# Design review: a three-helix minibinder against a MerR family regulator

The most distinctive residue of this site is a tryptophan held in a loop, with an aspartate and a lysine right after it. Around it lie helices rich in aromatic side chains. The target is a MerR family transcriptional regulator from Clostridium, and the sequence shown may be only one domain of it.

Target sequence: KELGMSLDEIKEIIQNPNFEKIGDSSSKEAKALAELHKKWLCIYWDKYSKEAHVGVAQMYVYDERFKEYYDKHGDGLAEFLRDAIVEYTRDR

Starting binder, 64 residues: SSIYLEMFKLAYNFLPEDDKKSALKNAEKAIEEAEESDEYNSKEKREELNALKELVKYIKKLQQ

Predicted complex (target, then binder):
């Protein structure tokens, strides 16, 4: 399985013309993003931790290197991905 | 240092301590599988693989 496939799939979701706007963290698109990011982490995470998943996502907002990486694909994407992961982990 | 390496380090550092040894083994397995595959043929995918190799070196230094 390719290491970067889930990141590429995240880009495809964000670039979809039907992607409405950043902020609906309960949408099916938000859930799909959170699941893809979880899959990417589980390349080497043996056990999934909801708290670790949220911690990683928070750093995408607070560390400008990660924020810039995501936001170049769509304004506010880092915050949207973080919010999606928070909602995803709340539902589990 | 590549953004992929920094993302891998971030994710590793959020693991509970009990899971960190298995993460090393899983990263080594993922590297081996990627090197045996013909699917790592783009520049970006090779950069990710190289970053995973650097993660392994980073983890081994921490365990010394």
């Amino acid at each position: 399985k390719e290491l970067g496939m889930s990141l590429d799939e995240i880009k495809e979701i964000i670039q979809n013309p039907n992607f409405e706007k950043i902020g609906d963290s309960s949408s099916k698109e938000a859930k799909a993003l959170a699941e893809l990011h979880k899959k990417w982490l589980c390349i080497y995470w043996d056990k999934y931790s909801k708290e670790a998943h949220v911690g990683v996502a928070q750093m995408y907002v607070y560390d400008e290197r990660f924020k810039e990486y995501y936001d170049k694909h769509g304004d506010g994407l880092a915050e949207f991905l973080r919010d999606a992961i928070v909602e995803y982990t709340r539902d589990r | 240092s590549s953004i992929y390496l920094e993302m891998f380090k971030l994710a590793y550092n959020f693991l509970p301590e009990d899971d960190k040894k298995s993460a090393l083994k899983n990263a080594e397995k993922a590297i081996e599988e990627a090197e045996e595959s013909d699917e790592y043929n783009s520049k970006e995918k090779r950069e990710e693989l190289n970053a995973l190799k650097e993660l392994v070196k980073y983890i081994k230094k921490l365990q010394q």

The tryptophan is W45, followed by D46 and K47. In the starting design, helix 1 of the binder lies over target residues W40, V56, M59, F66 and Y69, helix 2 runs near Y44 and the W45 loop, and helix 3 faces the target's first residues. All structures and rankings here are computed, and none has been tested by experiment. Each candidate is compared with the reference, the best design so far.

## S22T

Binder residue S22, on helix 2, becomes threonine. The candidate ranks level with the reference, which stays as it was. S22 rests against target D46, while T22 makes only slight contact there, and binder E48 gains a contact with target S6. The substitution keeps the hydroxyl group and adds one methyl, a small change that may explain the small effect.

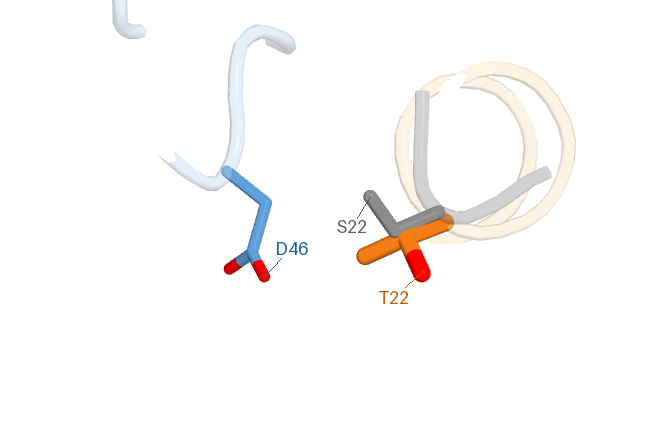
Binder S22T beside target D46, with the old side chain gray, the new one orange and the target blue. Dashes in these pictures mark polar contacts in a single prediction; a bond that most other predictions lack is treated as absent in the text.

## I3P/M7F/L10N/A23V

Three substitutions fall on helix 1 and one, A23V, on helix 2. Together they rank far lower, and the reference is kept. I3 lies against target R65, F66 and Y69; M7 against W40, F66, Y69 and Y70; L10 against V56, M59, Y60 and F66; A23 against Y44. The model gives no dependable placement for the candidate, so its new contacts cannot be read. Polar N10 in a greasy pocket is a plausible problem, but the four changes are not separated.

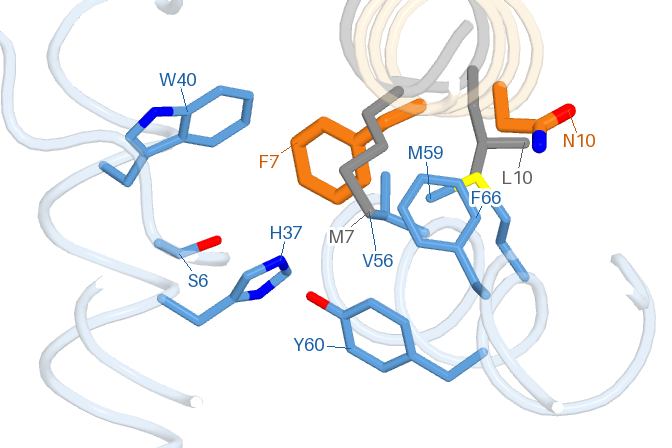
Binder M7F and L10N near target W40, V56, M59, Y60 and F66.

## E6R

This single substitution on helix 1 swaps a negative side chain for a positive one. It ranks far lower, so E6 stays. In the reference, E6 forms a salt bridge with target R65 and also touches F66. The candidate's pose is too uncertain to show where R6 goes, but two positive charges facing each other would likely repel.

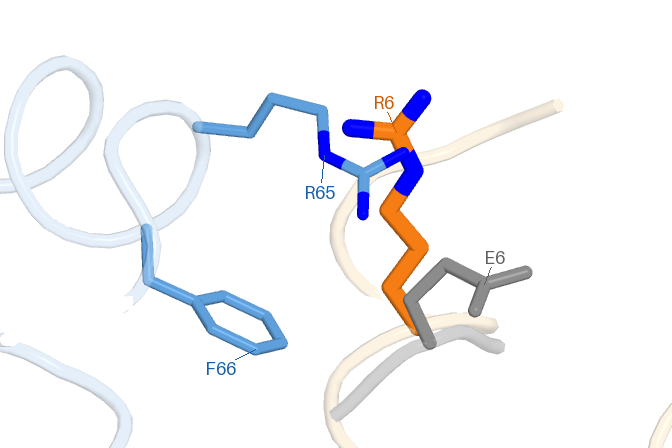
Binder E6R facing target R65 and F66.

## E6I/F8M

Both substitutions are on helix 1, and the pair ranks far lower; the reference does not change. E6 holds the salt bridge to target R65. F8 sits against W40 and Y44, and its backbone hydrogen-bonds to Y44. Again no trustworthy pose emerges. Isoleucine cannot pair with R65's charge, which probably hurts, though the share owed to F8M is unknown.

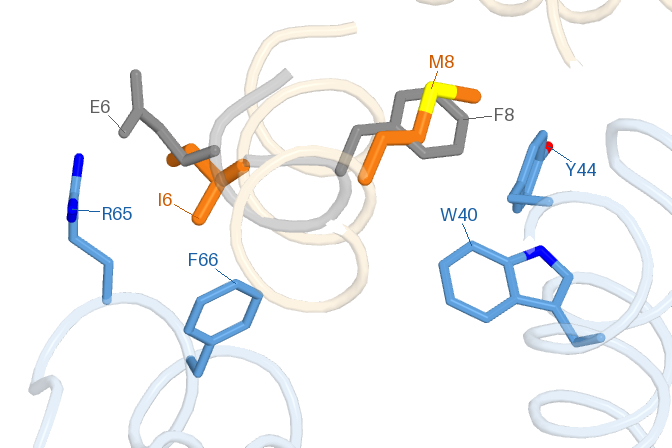
Binder E6I and F8M near target W40, Y44, R65 and F66.

## I3L/Y12F/N26W/A30S

Here two helix 1 residues and two helix 2 residues change at once. The reference survives, as the candidate ranks far lower. I3 covers target R65, F66 and Y69, while Y12 and A30 make only marginal contacts. N26 does more: its side chain hydrogen-bonds to the backbone of Y44 and rests on that residue. With no reliable pose to inspect, the likeliest loss is that hydrogen bond, since W26 is a large, mostly nonpolar replacement. The grouping leaves this unproven.

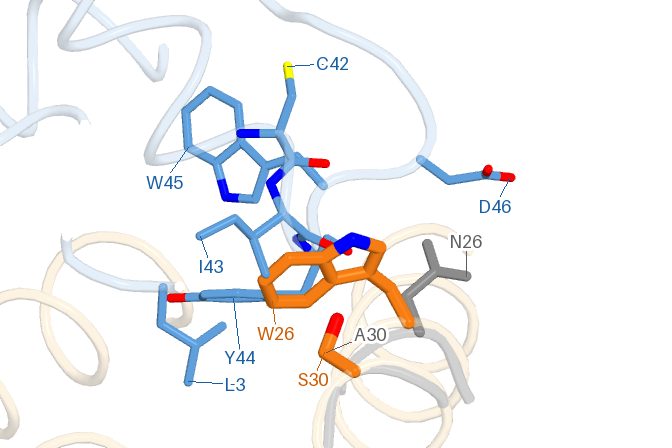
Binder N26W and A30S, laid onto the earlier design's pose, near target I43, Y44, W45 and D46.

## I3V/F14M/K45R/E48G

I3V and F14M alter helix 1; K45R and E48G alter helix 3. This candidate also ranks far lower and is set aside. F14 fills a space lined by target A52, G55, V56 and M59, K45 only grazes E2, and the E48 side chain hydrogen-bonds to the backbone of G4. The predicted pose is unreliable. Glycine has no side chain to make the G4 bond, one possible cause among four.

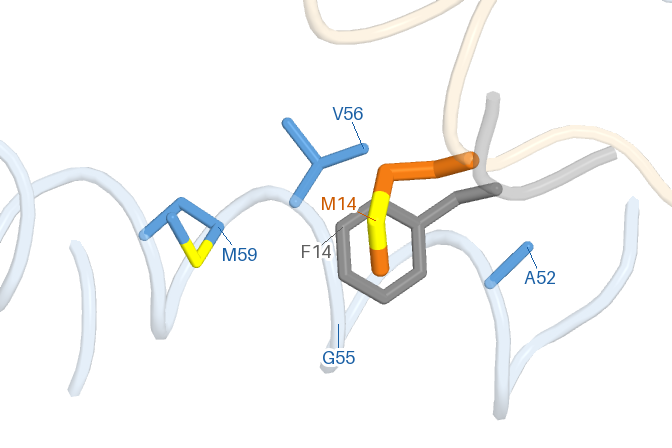
Binder F14M beside target A52, G55, V56 and M59.

## M7L/F8L/E44P/L55I

Two helix 1 positions and two helix 3 positions change, and the result ranks far lower, leaving the reference in place. M7 and F8 both touch target W40, with M7 reaching F66, Y69 and Y70 and F8 reaching Y44. E44 has a salt bridge with K11 but sits near the like charge of D8, and L55 touches Y44. No confident contacts can be listed for the candidate. Three of the swaps stay hydrophobic; P44 stands out, because proline often disrupts helices, but nothing isolates it.

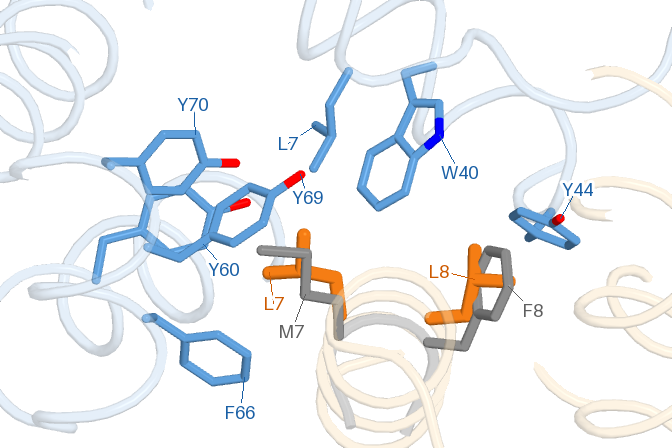
Binder M7L and F8L among target W40, Y44, F66, Y69 and Y70.

## L15A/D19S/A34W/E48Q

L15 is in the loop after helix 1, D19 and A34 are on helix 2, and E48 is on helix 3. The candidate ranks higher and becomes the new reference, carrying all four substitutions. A15 still touches target W45, and neighboring P16 now reaches W45 and S49. D19 gives up its salt bridge with K47, but S19 hydrogen-bonds to the backbone of D46 and K47 and rests on W45. W34 covers L3 and G4, where A34 had no steady contact. Q48 loses the bond to G4 and makes only light contact there. The added contacts around W45 and L3 may account for the gain, with no single substitution earning the credit.

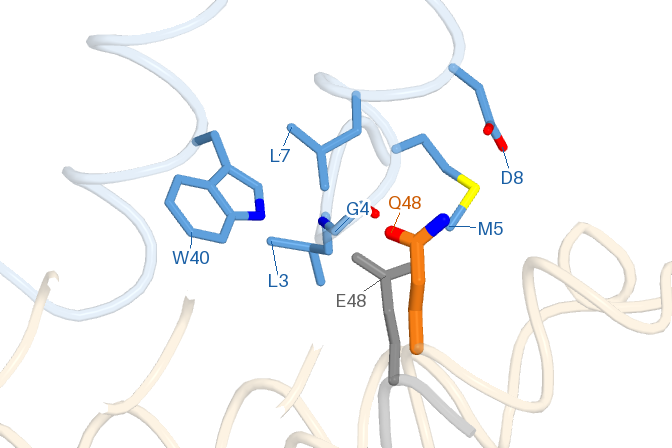
Binder E48Q near target L3, G4, M5 and D8.

## M7F

The helix 1 methionine becomes phenylalanine, this time alone. It ranks higher and is carried forward. M7 touches target W40, F66, Y69 and Y70; F7 leaves W40 but gains M5 and Y60 while keeping the other three. An aromatic ring is a natural partner for this aromatic cluster, which plausibly explains the gain. Elsewhere, E33 forms a salt bridge with K1, while F8 loses its backbone hydrogen bond to Y44.

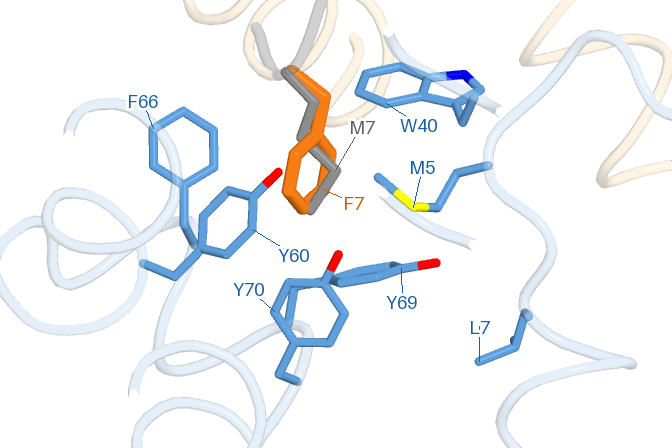
Binder M7F among target M5, W40, Y60, F66, Y69 and Y70.

## I3M/E6V

Both changes are on helix 1, and the candidate ranks far lower than the reference, which remains. M3 keeps all of I3's contacts, with target R65, F66 and Y69. V6 still touches F66 but has lost both the salt bridge and the packing with R65. The missing charge pair is the likelier cause, though the two substitutions were not tried apart.

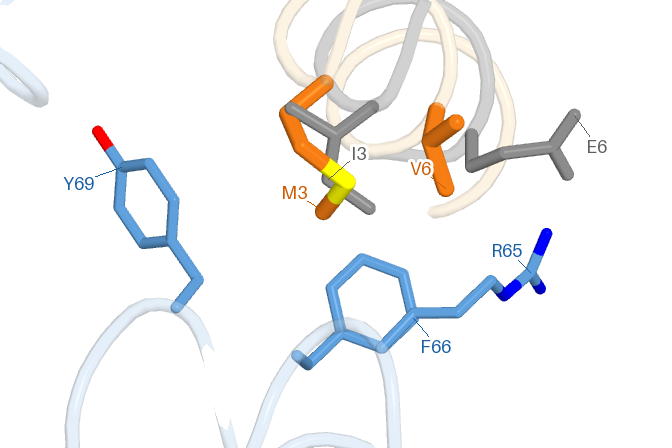
Binder I3M and E6V near target R65, F66 and Y69.

## F14Y/A15V/P16Y/N26F

These substitutions run from the end of helix 1 through the loop, with N26F on helix 2. The candidate ranks far lower and is dropped. F14 sits against target G55, V56 and M59, A15 against W45, and P16 against W45, S49 and A52. N26 hydrogen-bonds to the Y44 backbone and to D46. The model's pose cannot be trusted. Three side chains grow and N26 loses its polar group, so crowding or lost hydrogen bonds could be to blame.

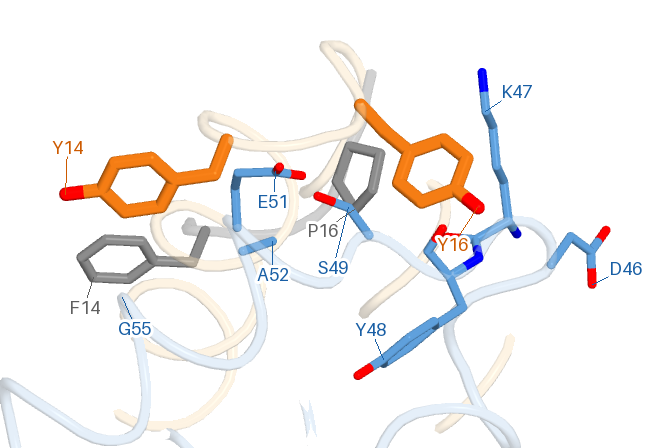
Binder F14Y and P16Y, laid onto the earlier design's pose, near target S49, A52 and G55.

## D18W/E44D

D18 is on helix 2 and E44 on helix 3. The pair ranks lower, though not drastically, and the reference holds. D18 lies against target K47; W18 touches both K47 and D46. D44 remains near the like charge of D8, just as E44 did. The salt bridge from E33 to K1 disappears. Losing a negative charge beside K47 may matter more than the added contact, but this pair does not settle it.

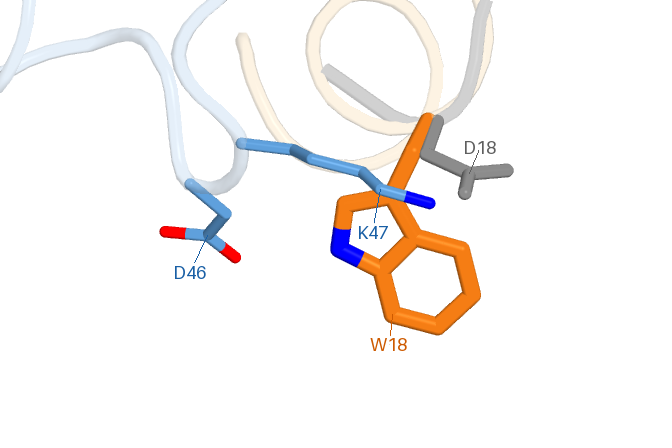
Binder D18W beside target D46 and K47.

## N26F/Q48S

N26F returns on helix 2, now with Q48S on helix 3. It ranks far lower, and the reference is unchanged. F26 still touches target Y44 and D46, but N26's hydrogen bonds to the Y44 backbone and D46 are gone. S48 touches M5 without the hydrogen bond that Q48's side chain made to the M5 backbone. Contact without hydrogen bonding seems insufficient here, although the two losses come together.

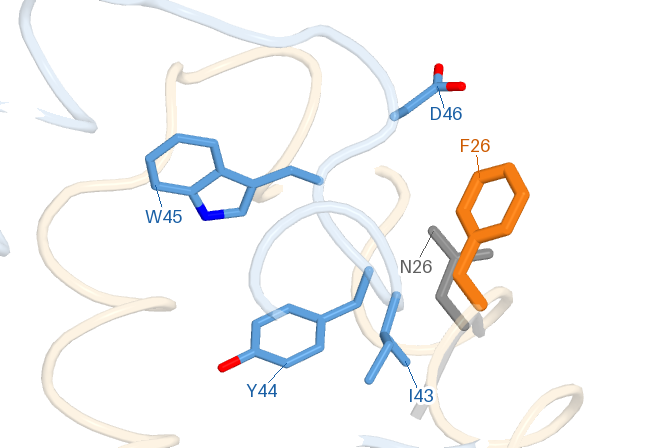
Binder N26F near target Y44, W45 and D46.

## L10V/E33Q

L10 is on helix 1 and E33 on helix 2. This candidate ranks higher and becomes the reference. V10 keeps target V56, M59 and F66 but releases Y60. Q33 loses the salt bridge with K1 and most of its contact with L3, while A30 gains contact with Y44. On balance the listed contacts shrink, so they do not explain the improvement.

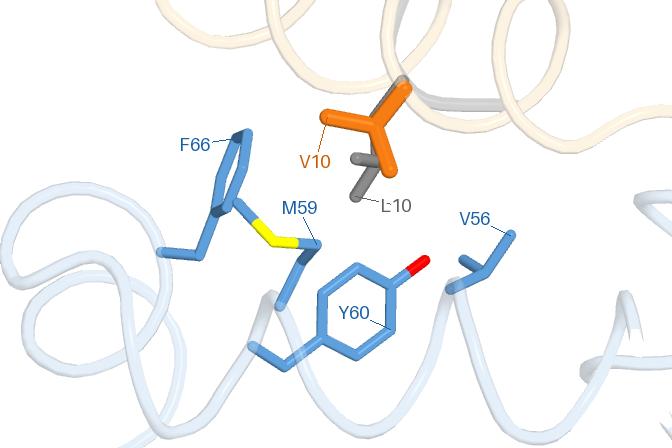
Binder L10V near target V56, M59, Y60 and F66.

## A15G

One methyl group is removed from the loop after helix 1. The candidate ranks far lower, and A15 stays. A15 rests on target W45; G15 hardly reaches it. Y4 and F7 also lose M5, and P16 loses A52, despite a new salt bridge from E44 to K11 and a hydrogen bond from Q48 to D8. Glycine offers no side chain to W45 and makes a loop more flexible, a reasonable explanation for the drop.

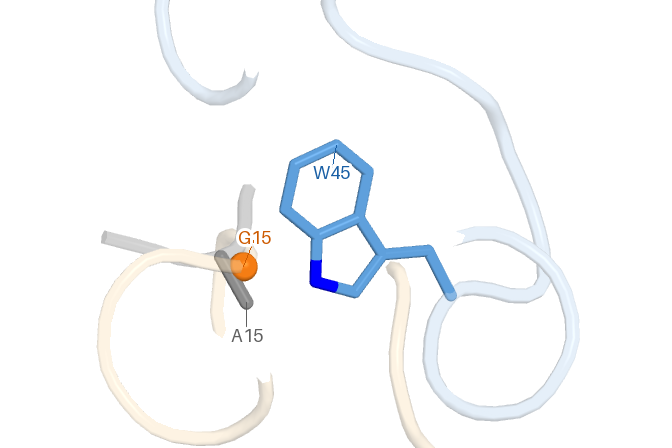
Binder A15G beside target W45.

## F8L/K45R

F8 is on helix 1 and K45 on helix 3. The pair ranks level with the reference, which is retained. L8 keeps both of F8's target contacts, W40 and Y44. R45 loses K45's salt bridge with E2 and has no steady contact, and Y40 loses its hydrogen bond to the K1 backbone. Leucine is hydrophobic like phenylalanine, which may be enough at position 8.

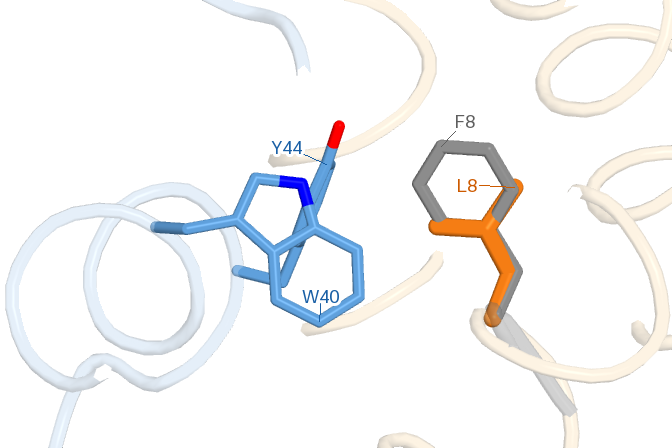
Binder F8L near target W40 and Y44.

## The overall best

The best design is the reference set by L10V/E33Q. It carries L15A, D19S, A34W, E48Q, M7F, L10V and E33Q, and ranks far higher than the start.

Final binder: SSIYLEFFKVAYNFAPEDSKKSALKNAEKAIEQWEESDEYNSKEKREQLNALKELVKYIKKLQQ

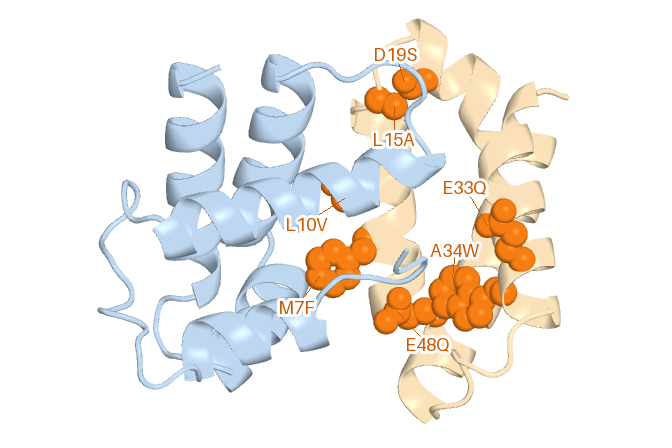
The whole complex, target pale blue and binder pale orange, with side chains that differ from the start as orange spheres.

## What this target wants from a binder

The predictions favor a hydrophobic helix 1 with one negative charge. Position 7 suits phenylalanine, which ranks higher on its own among M5, Y60, F66, Y69 and Y70. Position 10 suits a hydrophobic residue such as valine, and position 14 has kept phenylalanine against G55, V56 and M59. I3 is also worth keeping, though its replacements were only tried in groups. Position 8 seems to accept phenylalanine or leucine.

Position 6 should stay glutamate, facing R65. Arginine alone ranks far lower there, and both candidates with a neutral residue at 6 fall just as clearly, each alongside another change.

Near W45, keep the loop small but not bare: alanine at 15 works, and glycine alone is costly. S19 and N26 supply hydrogen bonds around Y44, D46 and K47. Large aromatic residues at 26 appear in three far-lower candidates, always with other changes, so avoiding them is sensible but not proven. Keeping D18 near K47 is a weaker preference. On the target's first residues, W34 and Q48 belong to the best design, while the salt bridges from E33 to K1 and K45 to E2 look dispensable.